Designing an antibody Fv against the chaperone modulatory protein CbpM

Target, CbpM from Alphaproteobacteria: MMRVDEIVEQIETLQRSDLDAWISEALISPQEDAGTLFFSEMECARIRLICTLHYELEIDAETVPVVLSLVDQLHQTRQRLLKLTAAVAAQDKAVQAAILAAIDLGDGIDEKS

Starting Fv: VH: QVQLVQSGAEVKKPGSSVKVSCKASGGSISDNVVSWVRQAPGQGLEWMGWISPSYGKKNYAQKFQGRVIITADESSNTAYMELNSLKSEDTAVYYCAKPDRRYGGRRASSSRAPFGIWGQGTMVTVSS VL: DIVLTQTPLSLPVSLGDQASISCRSSQSPNDYDIFNDVHWYLQKPGQSPKLLIYKTSNRASGVPDRFSGSGSGTDFTLKISRVEAEDLGVYFCSQVDAIPQTTFGAGTKLELK

Backbone model:
């Protein structure tokens, strides 16, 4: 967890006014505890991506949310895939084999299934 | 092409301080960050921190927080690293380094760029 | 703090050999760090370090094409297809997190058998 003031000090190019604008636009969402705003590690990673897109690549303010949305969707999809993969790996080998055979729809060559 | 020339070797007693200079030529010390990296004899590289003169920001490795002061003087085109409360384990070669613009960001952040330009190193020996 | 683990720490070779050096990051990959990079440096005896590979796979100016870098996530590799005498020295990987802390690996000494 990192305070809002800390992340501004640590990121060379980050201006506080831009960070505040991104919060108000809901591009990033701090957590509040006892009147102090904090960012999770994941939100800090999102802030650093926005900084790279905005300051280094000079991507305009209207395009940054589009890129961020695409990365969010990729992240969500990968997390679902990792959870599914872990769930399959936790099953008996017979169940795993059945699932793999079903994925290989046109490959009925695996006669054991 | 930017070149970095550092001050000469120093021998210091424990508990004292050292201030190493790093003068830029062929470019401005302020164009991007100046980083400091040290190497104890026979050991690897250890990052100490950076200064961004144009953005007015500094960042120190946690190990050196409270002991290191990194500064830059635009009028002399020189950066400085001061290490206080010296111990024998601070015996090392101290390097300044800067990004080479060919390998980093163009005008935005240089703090993520690799170290393309290195000073020649300054040996600091701490012995009683 | 990121820990970069280089293997091997010493790599004895004959001239003309292929060499491979591994750098493993303790930082877990995240989908928002799409600019997660490792850089490689060579330090010859009595000299300052010199940049070889930046952003995982790009050769710095003047670096021969026998050097190649690859990797993603936490695992990164530097390869030398045919070792020459001028390649001897200590190789360091480095990584910069988004709060720009730089970490170096411990180094790999490439030396003659």
């Amino acid at each position: 967890m990192m305070r809002v003031d800390e992340i501004v000090e640590q990121i060379e190019t980050l201006q506080r006014s831009d960070l505040d604008a991104w919060i108000s636009e809901a591009l990033i969402s701090p957590q509040e505890d006892a009147g102090t705003l904090f960012f999770s590690e994941m939100e800090c990673a999102r802030i650093r991506l926005i900084c790279t897109l905005h300051y280094e690549l000079e991507i305009d303010a209207e395009t940054v949310p589009v890129v961020l949305s695409l990365v969010d969707q990729l992240h969500q999809t990968r997390q679902r895939l990792l959870k599914l993969t872990a769930a399959v790996a936790a099953q008996d080998k017979a169940v795993q084999a059945a699932i793999l055979a079903a994925i290989d729809l046109g490959d009925g060559i695996d006669e054991k299934s | 092409q930017v070149q970095l020339v550092q001050s000469g070797a120093e021998v210091k007693k424990p508990g004292s301080s050292v201030k190493v200079s790093c003068k830029a030529s062929g470019g401005s010390i302020s164009d991007n960050v100046v980083s400091w990296v040290r190497q104890a004899p026979g050991q690897g590289l250890e990052w100490m921190g950076w200064i961004s003169p144009s953005y007015g920001k500094k960042n120190y490795a946690q190990k050196f927080q409270g002991r290191v002061i990194i500064t830059a003087d635009e009028s002399s085109n020189t950066a400085y690293m001061e290490l206080n409360s010296l111990k024998s384990e601070d015996t090392a070669v101290y390097y300044c380094a800067k990004p080479d613009r060919r390998y980093g960001g163009r005008r935005a952040s240089s703090s993520r760029a690799p170290f393309g330009i290195w000073g020649q190193g300054t040996m600091v020996t701490v012995s009683s | 703090d990121i820990v970069l683990t280089q293997t091997p720490l010493s790599l004895p070779v004959s001239l003309g050999d292929q060499a491979s050096i591994s750098c493993r990051s303790s930082q877990s990959p995240n989908d928002y760090d799409i600019f997660n990079d490792v850089h490689w440096y060579l330090q010859k005896p009595g000299q300052s370090p010199k940049l070889l590979i930046y952003k995982t796979s790009n050769r710095a100016s003047g670096v021969p094409d026998r050097f190649s870098g690859s990797g993603s996530g936490t695992d990164f590799t530097l390869k030398i297809s045919r070792v020459e005498a001028e390649d001897l020295g200590v190789y360091f990987c480095s990584q910069v997190d988004a709060i720009p802390q730089t970490t170096f690996g411990a180094g790999t000494k490439l030396e003659l058998k």

The site includes a loop around E12 and a helical surface where hydrophobic M42, A45, L49 and V71 lie among polar R46, R48, E56, D72 and H75. Binder residues carry H: (heavy chain) or L: (light chain), and target residues have no prefix. Numbering is sequential along each chain. All structures and binding changes are computed, and none has been checked by experiment. Each mutant is compared with the template, the best design so far.

Problem 1. In CDR-L1, L:Y32 rests against M42, A45, R46, L68, V71, D72 and H75, and hydrogen-bonds to D72. What does Y to E at position L:32 do? Solution. The mutant is predicted to bind far more weakly and is discarded. No reliable pose emerges, but a carboxylate probably suits neither the hydrophobic surroundings nor the acidic D72.

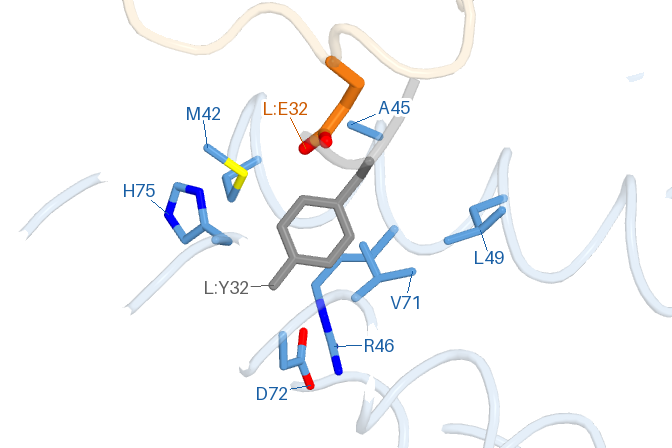
Y to E at position L:32, overlaid on the template's pose near M42, R46 and D72, with the old side chain gray, the new one orange and target residues blue. These views use one predicted model apiece and draw its polar contacts as dashes; a bond that most other predictions lack is treated as absent in the text.

Problem 2. What if the same tyrosine loses its side chain altogether, with Y to G at position L:32? Solution. Predicted binding is again much weaker, so the template stays. The pose is uncertain, though glycine presumably leaves the space between M42 and V71 empty.

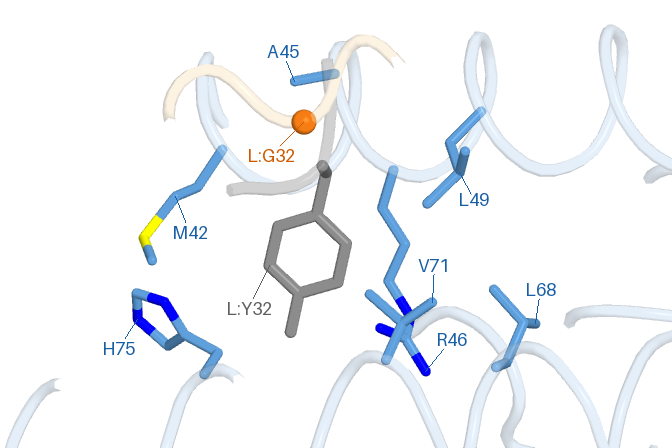
Y to G at position L:32, with M42, A45 and V71.

Problem 3. How does Y to M at position L:32 fare, putting a flexible hydrophobic chain where the ring meets M42 and V71? Solution. It is predicted to bind more weakly, though by less than the previous mutants, and is dropped. Its placement is unresolved. Methionine may preserve some packing, but it cannot supply tyrosine's hydroxyl.

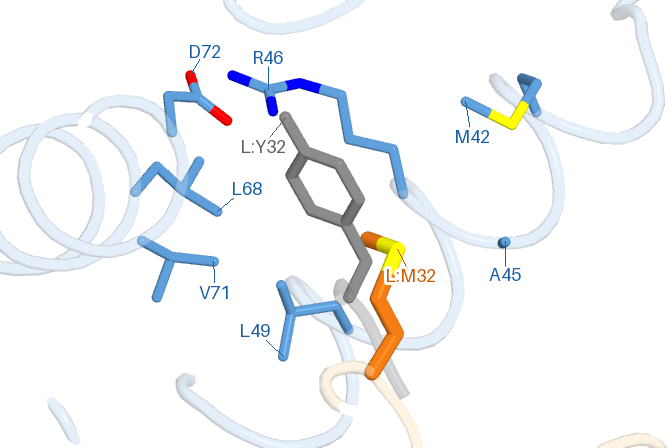
Y to M at position L:32, with M42, L68 and V71.

Problem 4. L:Y32 touches both acidic D72 and basic R46. What follows from Y to K at position L:32? Solution. Far weaker binding is predicted, and tyrosine stays. Without a dependable pose, one can only infer that any attraction to D72 fails to repay losing the ring and placing a positive charge near R46.

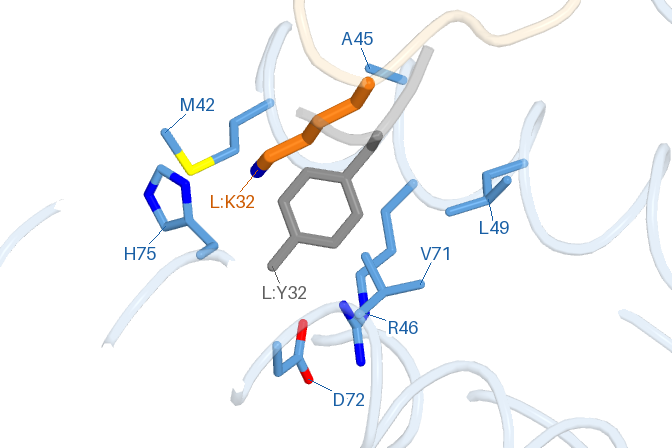
Y to K at position L:32, with R46, D72 and H75.

Problem 5. In CDR-H2, H:W50 lies against E12. What is the effect of W to T at position H:50? Solution. This mutant is predicted to bind more weakly and is set aside. Its contacts cannot be assigned with confidence, but threonine is probably too short to support E12 as the broad indole does.

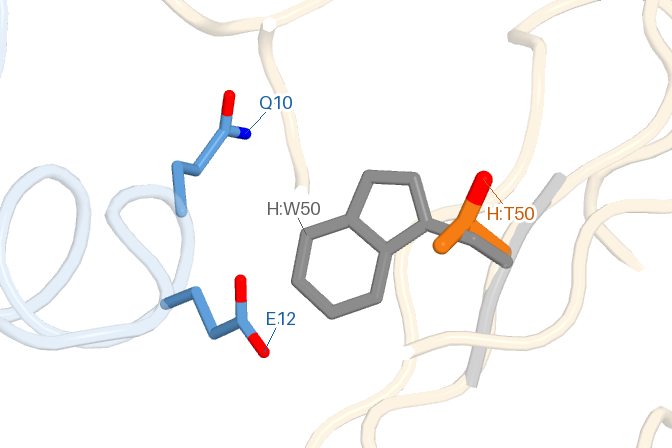
W to T at position H:50, overlaid on the template's pose near Q10 and E12.

Problem 6. Nearby H:S52 touches E12 and hydrogen-bonds to it. How does S to R at position H:52 change matters? Solution. The prediction is for much weaker binding, leaving the template unchanged. No trustworthy pose results. Although the charges are complementary, arginine likely crowds a spot where a small hydroxyl already reaches E12.

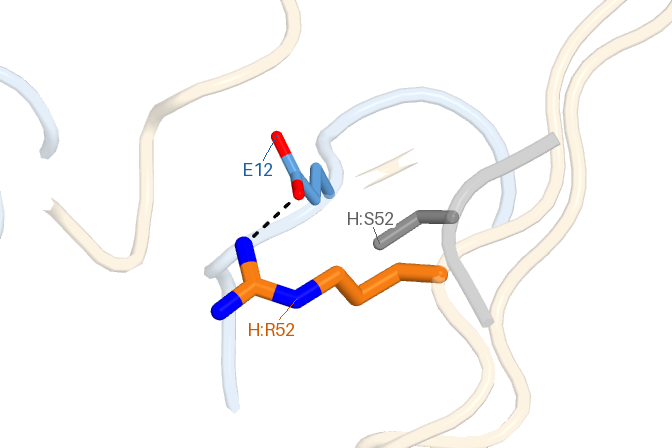
S to R at position H:52, with E12.

Problem 7. Y to F at position L:32 keeps the ring and removes the hydroxyl that bonds to D72. What happens? Solution. The mutant is predicted to bind far more weakly and is rejected. Its pose is also uncertain, but since only the hydroxyl differs, that group appears central. Why phenylalanine fares worse than methionine remains unexplained.

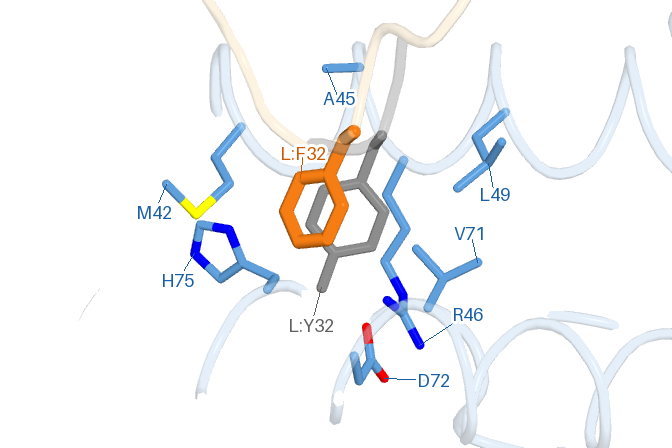
Y to F at position L:32, with R46, V71 and D72.

Problem 8. In CDR-H3, H:S110 hydrogen-bonds to E12. What comes of S to N at position H:110? Solution. This mutant is predicted to bind more tightly and becomes the template. The asparagine itself holds no consistent contact, and H:S111 loses its backbone bond to E12. However, H:V33 now touches E12, H:R112 hydrogen-bonds to T52, and L:I99 bonds to E12 backbone to backbone. The benefit therefore seems indirect, perhaps a resettling of the loops.

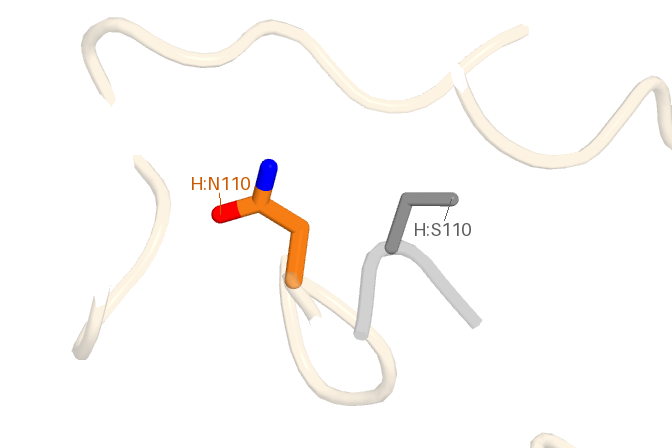
S to N at position H:110, with the old binder overlaid on the new pose and no target residue near enough to draw.

Problem 9. L:I34 in CDR-L1 leans on L49. What does I to F at position L:34 bring? Solution. Predicted binding is essentially unchanged, so isoleucine stays. Phenylalanine keeps L49 and also reaches V71, while H:R112 loses contact with E56. This hydrophobic patch apparently accepts a larger side chain without a net reward.

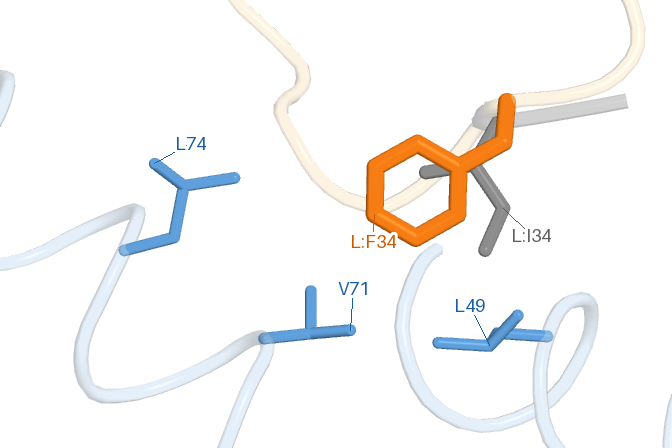
I to F at position L:34, with L49, V71 and L74.

Problem 10. L:D31 lies against H75 and R78, hydrogen-bonding to the histidine and forming a salt bridge with the arginine. What does D to G at position L:31 do? Solution. The mutant is predicted to bind more weakly and is not kept. Glycine only grazes A45 and H75. L:Y32 also loses packing against R46 and D72, and L:I34 against L49, suggesting that a more flexible backbone loosens this part of CDR-L1.

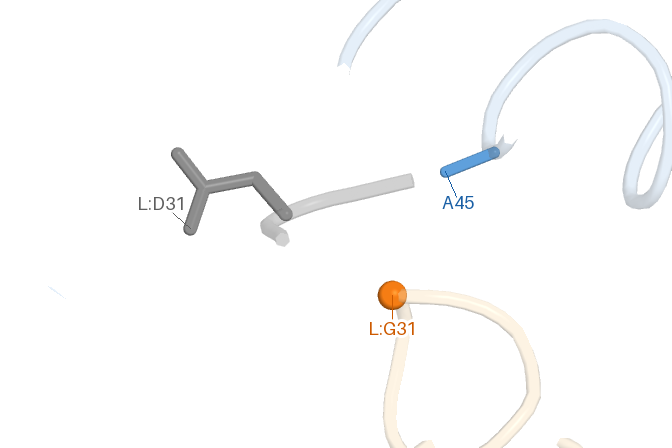
D to G at position L:31, with the old binder overlaid on the new pose near A45.

Problem 11. What if that aspartate, the partner of H75 and R78, undergoes D to P at position L:31? Solution. Tighter binding is predicted, and this mutant is the new template. Proline rests on H75, and L:Y32 gains a hydrogen bond to R46 while losing packing against D72. The bond from H:R112 to T52 also goes. Glycine and proline both give up the salt bridge, so their opposite outcomes suggest that loop rigidity and packing matter more here than charge.

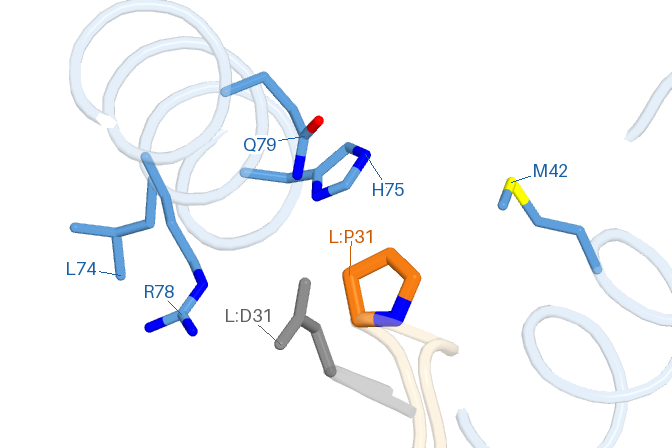
D to P at position L:31, with M42, H75 and R78.

Problem 12. H:W50 still lies against E12 in this template. How does W to V at position H:50 fare? Solution. It is predicted to bind far more weakly, and tryptophan stays. Valine scarcely reaches E12, and both H:V33 and H:S52 lose their hold on that residue. New contacts from L:P31 to M42 and L:I34 to V71 do not compensate. Together with the threonine result, this suggests that the large ring organizes the pocket for E12.

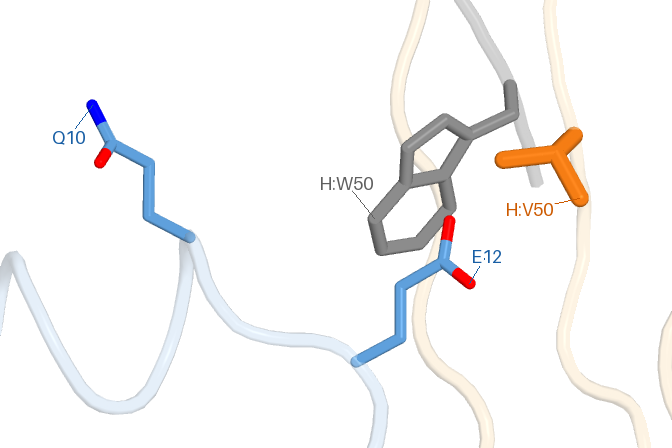
W to V at position H:50, with Q10 and E12.

Problem 13. In the current template, H:N110 touches E56. What follows from N to F at position H:110? Solution. The mutant is predicted to bind about as tightly and is not adopted. Phenylalanine finds no lasting partner, consistent with this position acting through the loop more than through side-chain contacts.

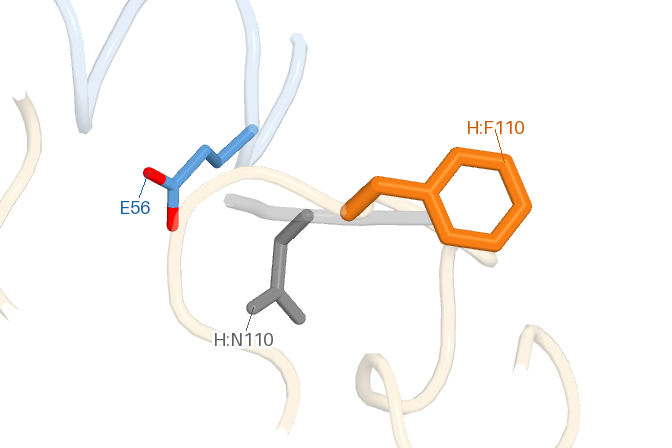
N to F at position H:110, with E56.

Problem 14. In CDR-L3, L:P100 only brushes E12. What is the effect of P to D at position L:100? Solution. This mutant is predicted to bind more tightly and replaces the template. Aspartate sits against I11 and hydrogen-bonds to the backbone of E12. H:K57 gains contact with E9, the H:K58 backbone bonds to E9, and H:N59 meets Q10. Lost are the contacts of H:V33 with E12 and L:N30 with A45, and the backbone bond from L:I99 to E12. An acid can likely succeed beside this glutamate because it engages the main chain.

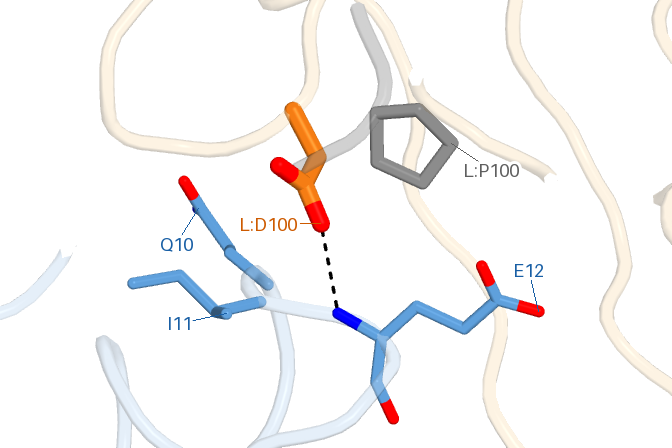
P to D at position L:100, with Q10, I11 and E12.

The best design overall carries S to N at position H:110, D to P at position L:31 and P to D at position L:100. It is predicted to bind far more tightly than the starting Fv, and its interface is modelled with confidence.

Final Fv: VH: QVQLVQSGAEVKKPGSSVKVSCKASGGSISDNVVSWVRQAPGQGLEWMGWISPSYGKKNYAQKFQGRVIITADESSNTAYMELNSLKSEDTAVYYCAKPDRRYGGRRASNSRAPFGIWGQGTMVTVSS VL: DIVLTQTPLSLPVSLGDQASISCRSSQSPNPYDIFNDVHWYLQKPGQSPKLLIYKTSNRASGVPDRFSGSGSGTDFTLKISRVEAEDLGVYFCSQVDAIDQTTFGAGTKLELK

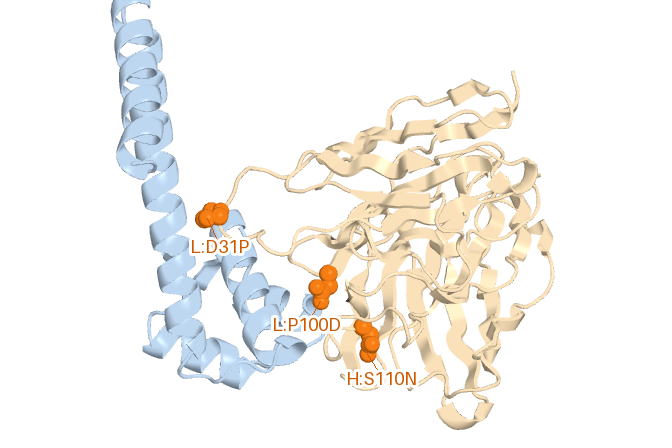
The whole final complex, with the target pale blue, the binder pale orange and side chains that differ from the start as orange spheres.

The predictions favor a binder that holds two parts of CbpM. On the helical surface, they favor tyrosine at L:32, with its ring against M42, A45 and V71 and its hydroxyl available to R46 and D72. Proline suits L:31, against M42 and H75. Either isoleucine or phenylalanine serves at L:34 beside L49, while the unvaried L:F35 covers L49, T52 and L57.

At the E12 loop, they favor a large aromatic at H:50, a small hydroxyl at H:52 and a hydrogen-bond acceptor such as aspartate at L:100. H:Y55, H:K57 and H:S111 also grip this loop, although their alternatives are untested. Asparagine is preferred to serine at H:110, where phenylalanine offers nothing further.

The choices to avoid, by these predictions, are any of the tested replacements for L:Y32, small side chains at H:50, arginine at H:52 and glycine at L:31. Fit and hydrogen-bond geometry appear to count for more than simply setting an opposite charge beside a charged target residue.